Interviewer: What stands out on this target is a tyrosine with a second tyrosine right beside it, on a helical surface that is mostly greasy but edged with charge. The target is a DUF5082 domain-containing protein from Pseudobutyrivibrio, and the binder is an 85-residue minibinder.
Target: MGTTAEQEEAARRAAIMAAIAALKIELVGVNTAIKYYEAILSILQNEDSSLAFIKKDLTTFVYDYVSSYDLKGDTPWGGNKKNSAVTDLMTAKAEKTLYISDTDSLSSNIDSAIETTNEKLTELYSKRDDLEDKIADLESQL
Starting binder: EELDEADDAELEALAAAFADDDDDDDDDEEAFFVSQLISAKSSLKKLRRRFGTRGSRTQLKALSELLEDIEEILELAEKAAKAKK

Here is the predicted structure of the unmutated complex.
Amino acid sequence: MGTTAEQEEAARRAAIMAAIAALKIELVGVNTAIKYYEAILSILQNEDSSLAFIKKDLTTFVYDYVSSYDLKGDTPWGGNKKNSAVTDLMTAKAEKTLYISDTDSLSSNIDSAIETTNEKLTELYSKRDDLEDKIADLESQL
Amino acid sequence: EELDEADDAELEALAAAFADDDDDDDDDEEAFFVSQLISAKSSLKKLRRRFGTRGSRTQLKALSELLEDIEEILELAEKAAKAKK
Repeated sequence: MGTTAEQEEAARRAAIMAAIAALKIELVGVNTAIKYYEAILSILQNEDSSLAFIKKDLTTFVYDYVSSYDLKGDTPWGGNKKNSAVTDLMTAKAEKTLYISDTDSLSSNIDSAIETTNEKLTELYSKRDDLEDKIADLESQL
Repeated sequence: EELDEADDAELEALAAAFADDDDDDDDDEEAFFVSQLISAKSSLKKLRRRFGTRGSRTQLKALSELLEDIEEILELAEKAAKAKK
């Protein structure tokens, strides 16, 4: 009775302690991953702000210059020079359009990465809380 | 009897822990996330090249810093994947 009961209780406690140790190792990995994804989120949010500033600054400078240029006004231009200036203006407008399009594509990719990072963090927070609950439940059985 | 109940509960806890790790679609989601970051890096390199002779020194510096930030994010994502496994 006593020796057998002592052996069975020791085996039960050993199994519970082993399960707790395994869960604690997994919890360390989850907490470490959370740390890295929180850093990623911070960097992405800073990039989003920096990119918005770069786009605004370039759009204001280049667009205002090109928009204010009057190639068909009262300026007496020769035919070849006027046609070349119009061609250069259209080229500049096309390049600006491509730059804005490329900036918007990058912003969309960054926004998608932010959304994905938040989804991963939400999953990790839930896993952390679940692991902590499982550990506490097992510890209460000791 | 009492040991049987405790064994079942412990087996379910262990199975839940393994199921959380082994049956997940994480590899596909990580590949998609890395793909998004690689696309952002490619777009940023394209932007810096297109902007390079027309931009202010401040804008070119900001684009270069964004590129460095993407590289850091890729490194952090690799570390996070290793820590989870």
Those tyrosines are Y36 and Y37. What meets them at the start?

Designer: The binder's helix 3 does. Its L76 and K79 pack on target Y36, and its A80 touches both tyrosines. Helix 2 covers another stretch, with binder L47 and R50 near target Y99 and D102. All of this is computed: a model's reading of the predicted interface, not a laboratory test, decides how each mutant compares with the incumbent.

Interviewer: Take L66I+I70S, two mutations on the binder's helix 3. Does the pair raise binding?

Designer: It doesn't; predicted binding is lower, and the starting design stays the incumbent. There, L66 packs on target E47 and I70 only grazes it. The mutant has no reliable predicted placement, so its new contacts can't be read. Serine gives up isoleucine's greasy bulk, which may hurt, but the pair can't be split.

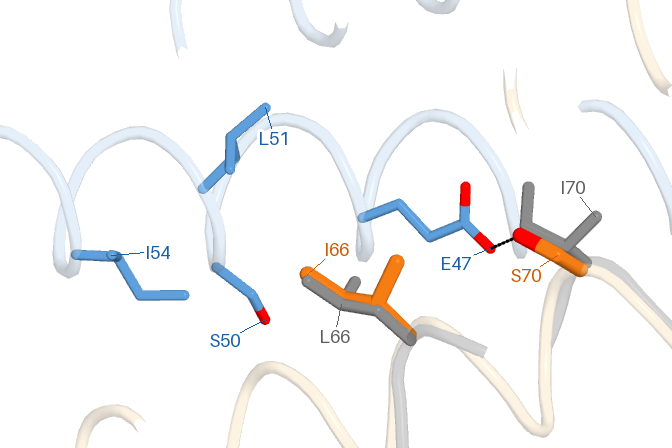
L66I and I70S near target E47, S50, L51 and I54, with the old side chains gray, the new ones orange and the target's residues blue. The close-ups each come from a single predicted structure, whose polar contacts are dashed; the text counts only contacts that most of the models share.

Interviewer: K84 is near the end of helix 3, just brushing target G29. What happens to affinity when K84E is introduced?

Designer: Predicted affinity rises, and K84E becomes the incumbent. E84 forms a salt bridge with target K120 and packs on target L124, while binder L66 gains contact with target I54. The likely reason is charge: a negative side chain suits a lysine neighbour better than a positive one does.

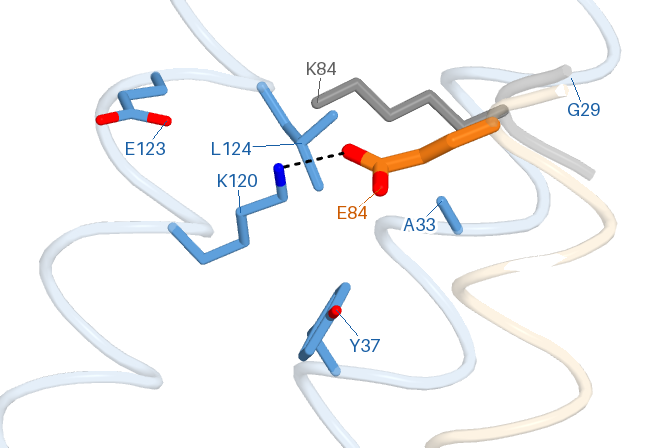
K84E beside target G29, A33, Y37, K120, E123 and L124.

Interviewer: S56 lies in the loop between helices 2 and 3, with no steady target contact. If S56M were built, would it beat the incumbent?

Designer: Probably not; it is predicted to fall short, so K84E stays. M56 does reach target L58, but binder L66 loses its packing on target I54. One greasy contact appears and another goes, which doesn't fully explain the drop.

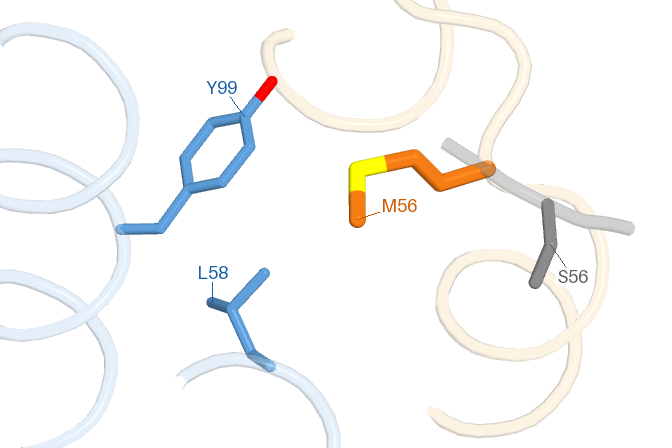
S56M near target L58 and Y99, with the old binder laid onto the new pose.

Interviewer: T58R+D69G changes both ends of a stretch of helix 3. T58 has no steady contact, and D69 sits by target I43 and E47. Does this mutant raise binding?

Designer: It does, by prediction, and both mutations are carried forward. R58 makes a salt bridge with target D57. G69 barely touches I43 and E47, but it also removes an acidic side chain from beside the acidic E47. Both changes ease the charge pattern, a plausible reason, though their shares can't be separated.

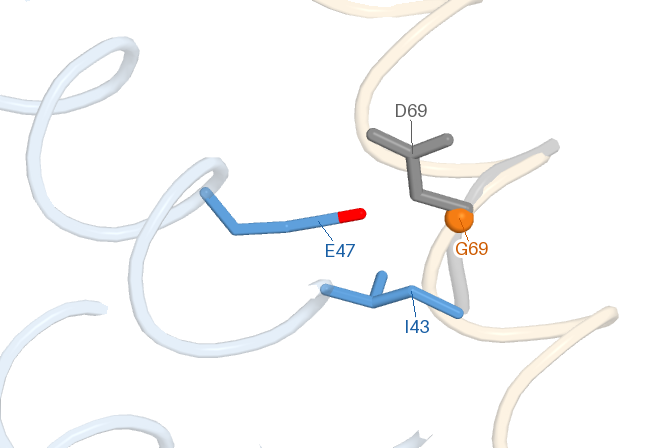
D69G next to target I43 and E47.

Interviewer: A62M+I73L keeps to greasy side chains on helix 3. What happens to affinity?

Designer: It is predicted to hold steady, so the incumbent is unchanged. A62 packs on target I54, and M62 adds F53. L73 keeps the contacts I73 had with target I40, I43 and L44, and binder F33 picks up I40. Leucine and isoleucine are the same size, so little change at 73 is unsurprising; why the added contacts bring no gain is unclear.

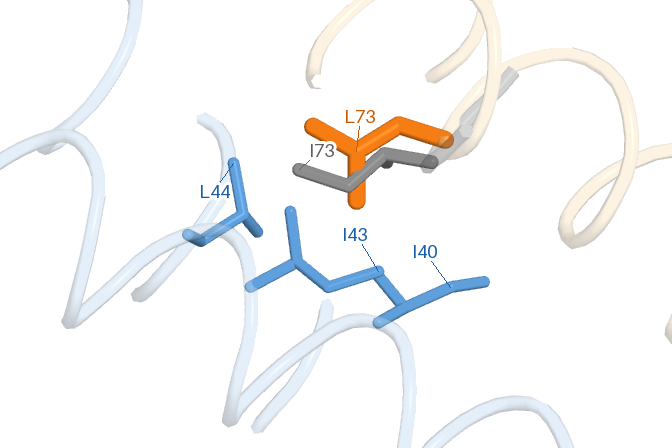
I73L among target I40, I43 and L44.

Interviewer: K46 on helix 2 packs against target D102. Would K46R beat the incumbent?

Designer: Probably not; the two are predicted to be even, and K46 stays. R46 forms a salt bridge with D102, while binder Q36 loses its contact with target S112. Both side chains are positive, so the acidic D102 probably has much the same partner either way.

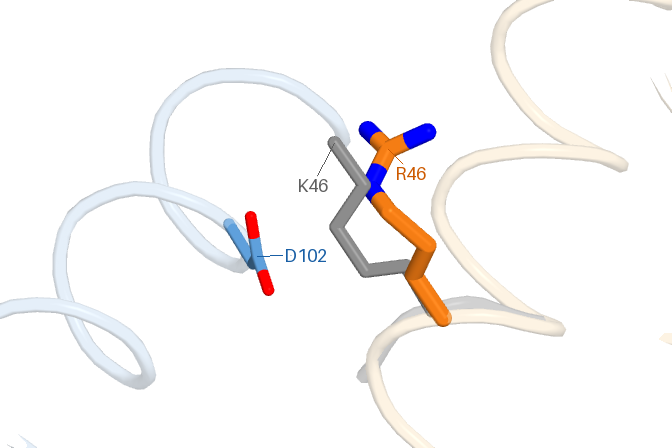
K46R facing target D102.

Interviewer: L47H+I70E puts a polar ring on helix 2 and an acid on helix 3. Does it raise binding?

Designer: It doesn't; predicted binding falls far, and the incumbent stands. Before, L47 packs on target Y99 and D102, and the backbone at I70 hydrogen-bonds to target E47. The mutant has no trustworthy pose to compare. An acid placed by E47 would be expected to meet repulsion, but H47 may share the blame.

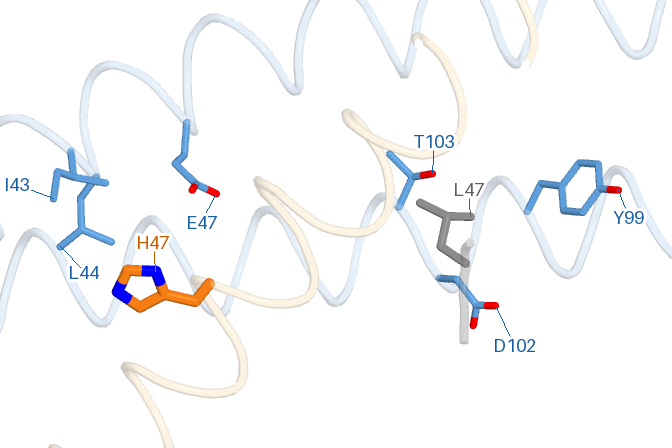
L47H, laid onto the earlier design's pose, near target I43, L44, E47, Y99, D102 and T103.

Interviewer: A77L+E84M returns to helix 3. A77 barely touches target I40, while E84 holds the salt bridge to K120. What happens to affinity?

Designer: Predicted affinity rises, and this mutant becomes the incumbent. L77 packs on target Y37 and I40. M84 gives up the salt bridge but packs on V30, A33, L124 and K127. Small contacts from binder Q36 and A83 are lost. More greasy surface against a greasy patch is the likely gain, from one mutation or both.

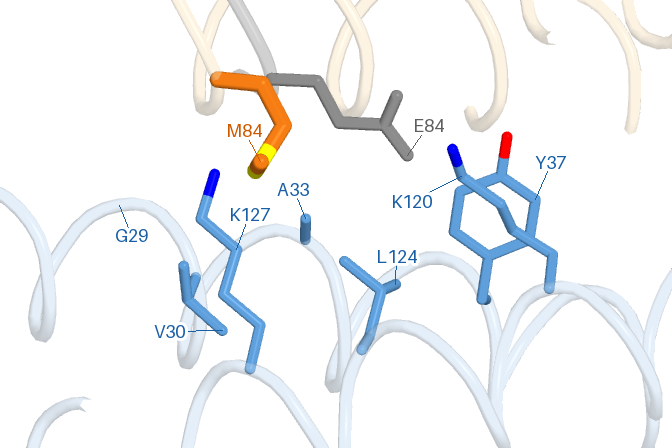
E84M among target G29, V30, A33, Y37, K120, L124 and K127.

Interviewer: Now I70V+M84F, which trims one side chain and puts an aromatic ring at the other. Would it beat the incumbent?

Designer: Probably not; it is predicted to fall short, and M84 stays. V70 keeps the backbone hydrogen bond to target E47. F84 still packs on V30, A33 and L124 but loses K127. Binder E30, L66 and A83 all gain contacts, so the contact list doesn't account for the loss. The stiffer ring may fit less well.

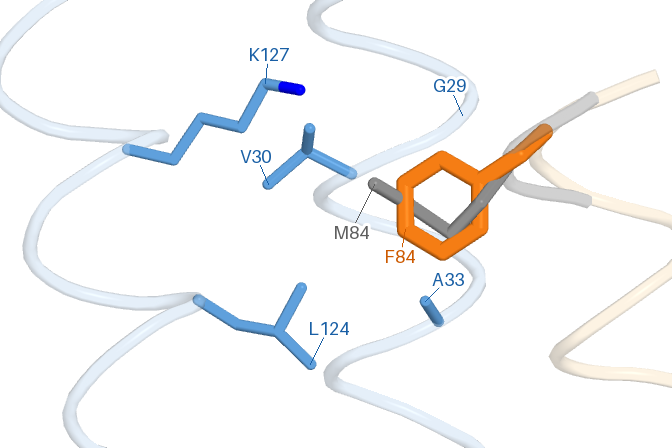
M84F near target G29, V30, A33, L124 and K127.

Interviewer: R58K+L76I makes two conservative swaps on helix 3. Does it raise binding?

Designer: It doesn't; predicted binding is lower, and the incumbent holds. K58 packs on target F53 just as R58 did. I76 keeps Y36 and I40 but loses A39. Elsewhere, binder E30 loses its salt bridge with K120 and A80 its contact with A33, while Q59 gains D57. The lost contacts fit the result, but neither mutation can be singled out.

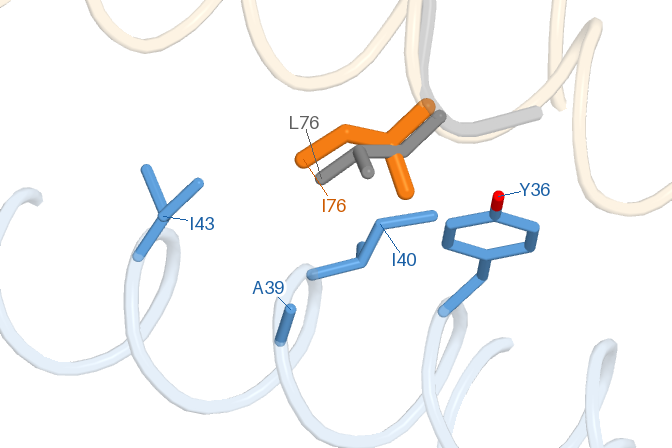
L76I by target Y36, A39, I40 and I43.

Interviewer: R54P+L76I pairs that same isoleucine with a proline in helix 2, where R54 has a salt bridge to target E95. What happens to affinity?

Designer: It is predicted to fall a long way, so the incumbent remains. No dependable pose comes back, so contacts can't be compared. Proline cannot carry arginine's positive charge to E95, and it sits badly inside a helix. Both probably matter, though L76I is present too.

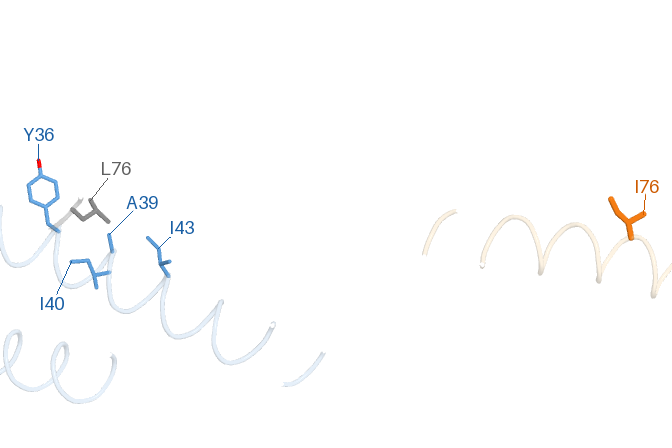
L76I, laid onto the earlier design's pose, by target Y36, A39, I40 and I43.

Interviewer: L47D+E72A puts an acid on helix 2, where L47 packs on target Y99, and removes one on helix 3, where E72 packs on I43. Would it beat the incumbent?

Designer: Probably not; it is predicted to fall short, and both original residues stay. D47 touches Y99 and D102, but it sets like charge against D102. A72 barely reaches I43. Binder R50 also loses Y99, while L66 gains I54. Repulsion at D102 is a reasonable suspect, with the shorter A72 possibly adding to it.

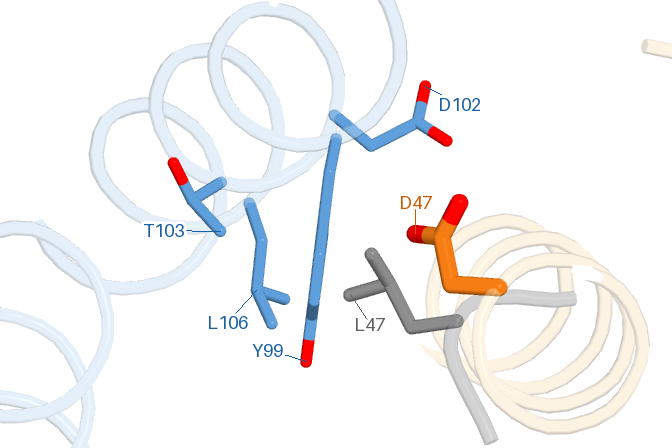
L47D near target Y99, D102, T103 and L106.

Interviewer: F51Y+M84L keeps a ring on helix 2 and a greasy side chain on helix 3. Does it raise binding?

Designer: It doesn't; predicted binding is flat, and the incumbent stays. Y51 still packs on target Y99, and its side chain adds a hydrogen bond to the backbone of E95. L84 keeps V30, A33 and L124 but loses K127. Each replacement stays close in character to the original, which may be why so little moves.

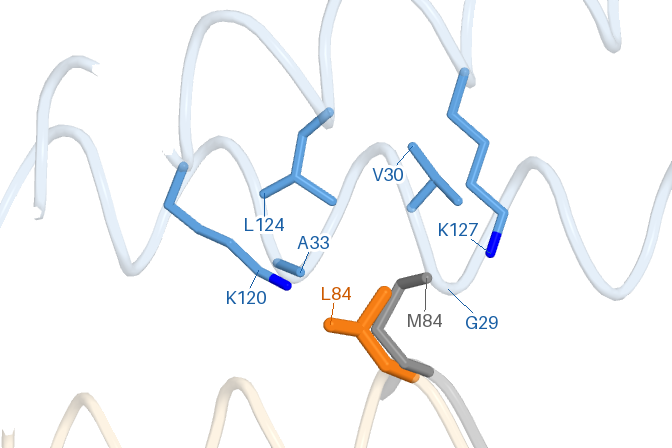
M84L among target G29, V30, A33, K120, L124 and K127.

Interviewer: L44F+L63Y swaps two leucines for rings, one on each helix. What happens to affinity?

Designer: Predicted affinity falls, and both leucines stay. F44 still packs on target L106 and Y63 still packs on I54; the only listed loss is binder M84's contact with K127. The contacts don't explain much here. The rings may simply be too bulky, but that is a guess.

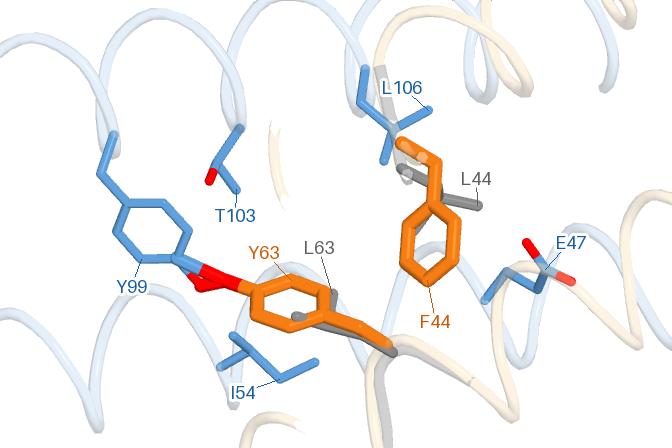
L44F and L63Y near target E47, I54, Y99, T103 and L106.

Interviewer: Q36M+L47V is all on helix 2. Q36 grazes target S112, A113 and T116, and L47 packs on Y99. Would it beat the incumbent?

Designer: Probably not; it is predicted to fall short, so Q36 and L47 remain. M36 packs on S112, but V47 touches D102 instead of Y99, and binder R58 loses F53. Valine is smaller than leucine, so it may cover the tyrosine less well, though Q36M could also contribute.

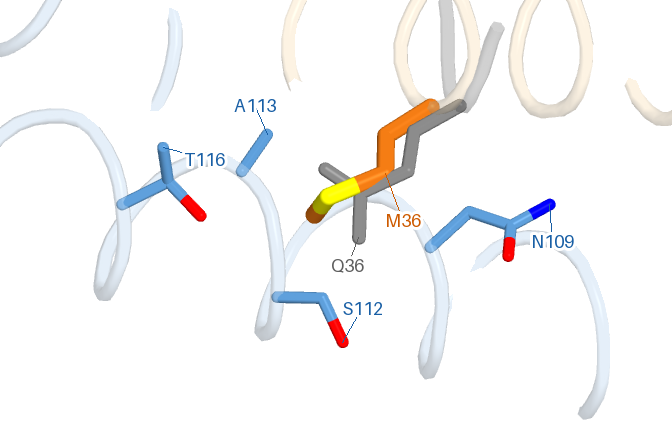
Q36M by target N109, S112, A113 and T116.

Interviewer: G69R+L77W adds bulk twice on helix 3. Does it raise binding?

Designer: It doesn't; predicted binding is lower, and the incumbent holds. R69 now packs on target I43 and E47. W77 hydrogen-bonds to Y37 and packs on it but loses I40. Contacts shift elsewhere too: binder R50 loses Y99 and L63 loses I54, while E30 gains a hydrogen bond to Y37. Tryptophan may be too large for this spot, but R69 can't be cleared.

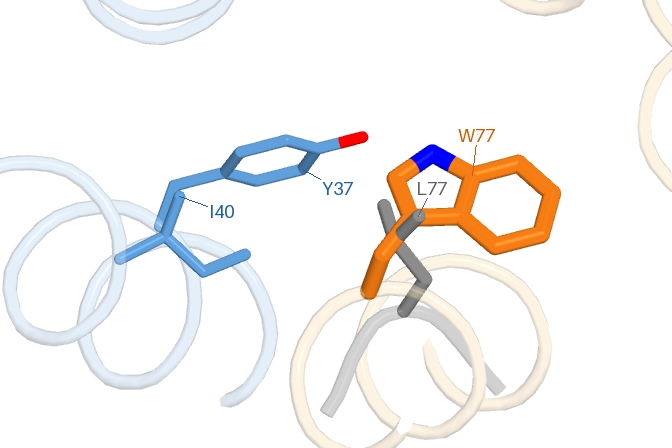
L77W against target Y37 and I40.

Interviewer: F33L+A62L makes one greasy side chain smaller on helix 2 and another larger on helix 3. F33 packs on target A113 and T116, and A62 on I54. What happens to affinity?

Designer: Predicted affinity rises, and the mutant becomes the incumbent. L33 keeps A113 only, but neighbouring F32 now packs on S112 and T116, and binder D26 gains a salt bridge with K120. L62 covers F53 as well as I54. Better greasy coverage is the likely reason, without saying which mutation matters more.

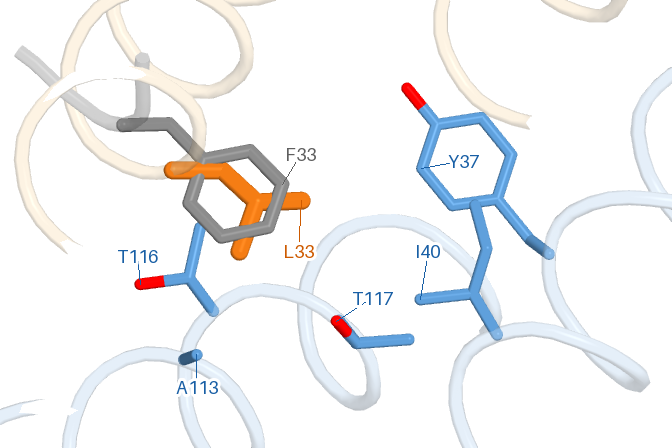
F33L near target Y37, I40, A113, T116 and T117.

Interviewer: F51A+I70S cuts down a ring on helix 2 that packs on target L58 and Y99, and changes I70, which grazes E47 and I110. Would it beat the incumbent?

Designer: Probably not; it is predicted to fall short, and F51 and I70 stay. A51 keeps Y99 but loses L58. The backbone at S70 hydrogen-bonds to E47. Binder F32, Q36 and R50 each lose a contact as well. Alanine leaves much less greasy surface than phenylalanine, a likely part of the loss.

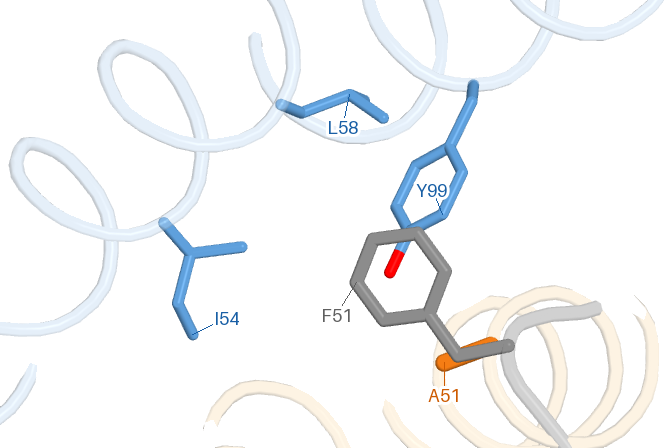
F51A near target I54, L58 and Y99.

Interviewer: R54L+Q59N trades the arginine that packs on target F61 and bridges to E95, and shortens Q59, which barely touches D57. Does it raise binding?

Designer: It doesn't; predicted binding is lower, and the incumbent stands. L54 packs on E95 and Y99 but has no charge to offer E95. N59 packs on D57, while binder F51 loses Y99. The missing salt bridge is the plainest explanation, though Q59N came with it.

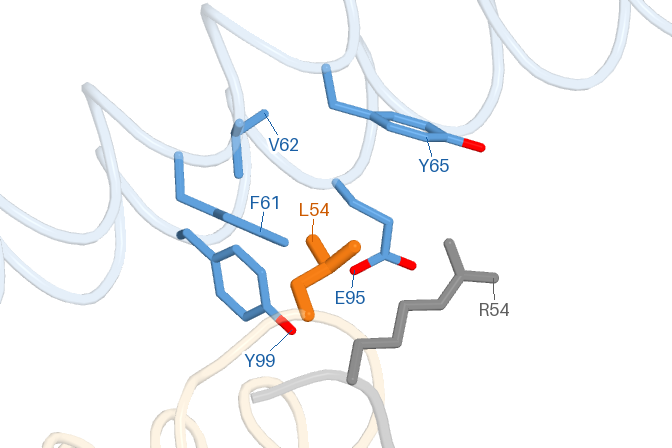
R54L near target F61, V62, Y65, E95 and Y99.

Interviewer: That completes the set. Which design comes out on top?

Designer: The F33L+A62L mutant, which also carries T58R, D69G, A77L and the methionine at 84. It is predicted to bind far better than the start, through a confidently modelled interface.
Best design: EELDEADDAELEALAAAFADDDDDDDDDEEAFLVSQLISAKSSLKKLRRRFGTRGSRRQLKLLSELLEGIEEILELLEKAAKAMK

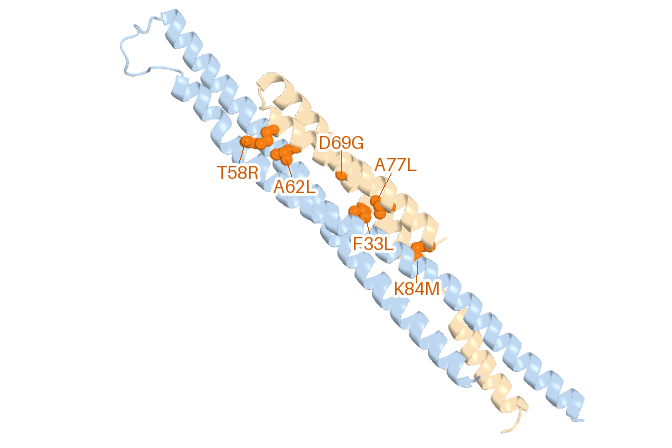
The whole complex, target pale blue and binder pale orange, with the side chains that differ from the start as orange spheres.

Interviewer: So what does this target want from a binder?

Designer: The predictions favor a greasy core with charges matched around it. On helix 3, leucines at 62, 63, 76 and 77 and isoleucine at 73 cover the target from F53 and I54 to I40, Y36 and Y37. Bulk has limits: the mutants with tryptophan at 77 or tyrosine at 63 fall short, each alongside another mutation. At 84, glutamate beats lysine on its own. Methionine then does better still in company, leucine in a pair holds level, and phenylalanine in a pair does worse.

On helix 2, position 47 favors leucine against Y99 and D102; histidine, aspartate and valine all lose, always in pairs. Position 51 seems to want a ring, since tyrosine holds level and alanine loses, again in pairs. Position 54 favors arginine facing E95 and F61, and 46 accepts either lysine or arginine by D102. Arginine at 58 suits D57, though it arrived together with D69G.

What to avoid is acid near E47 or D102, proline at 54, and changes at I70, where serine, glutamate and valine all sit in losing pairs. In the loop, methionine at 56 loses by itself. Only K84E, S56M and K46R were tried alone, so the other lessons are leanings, and none has been tested by experiment.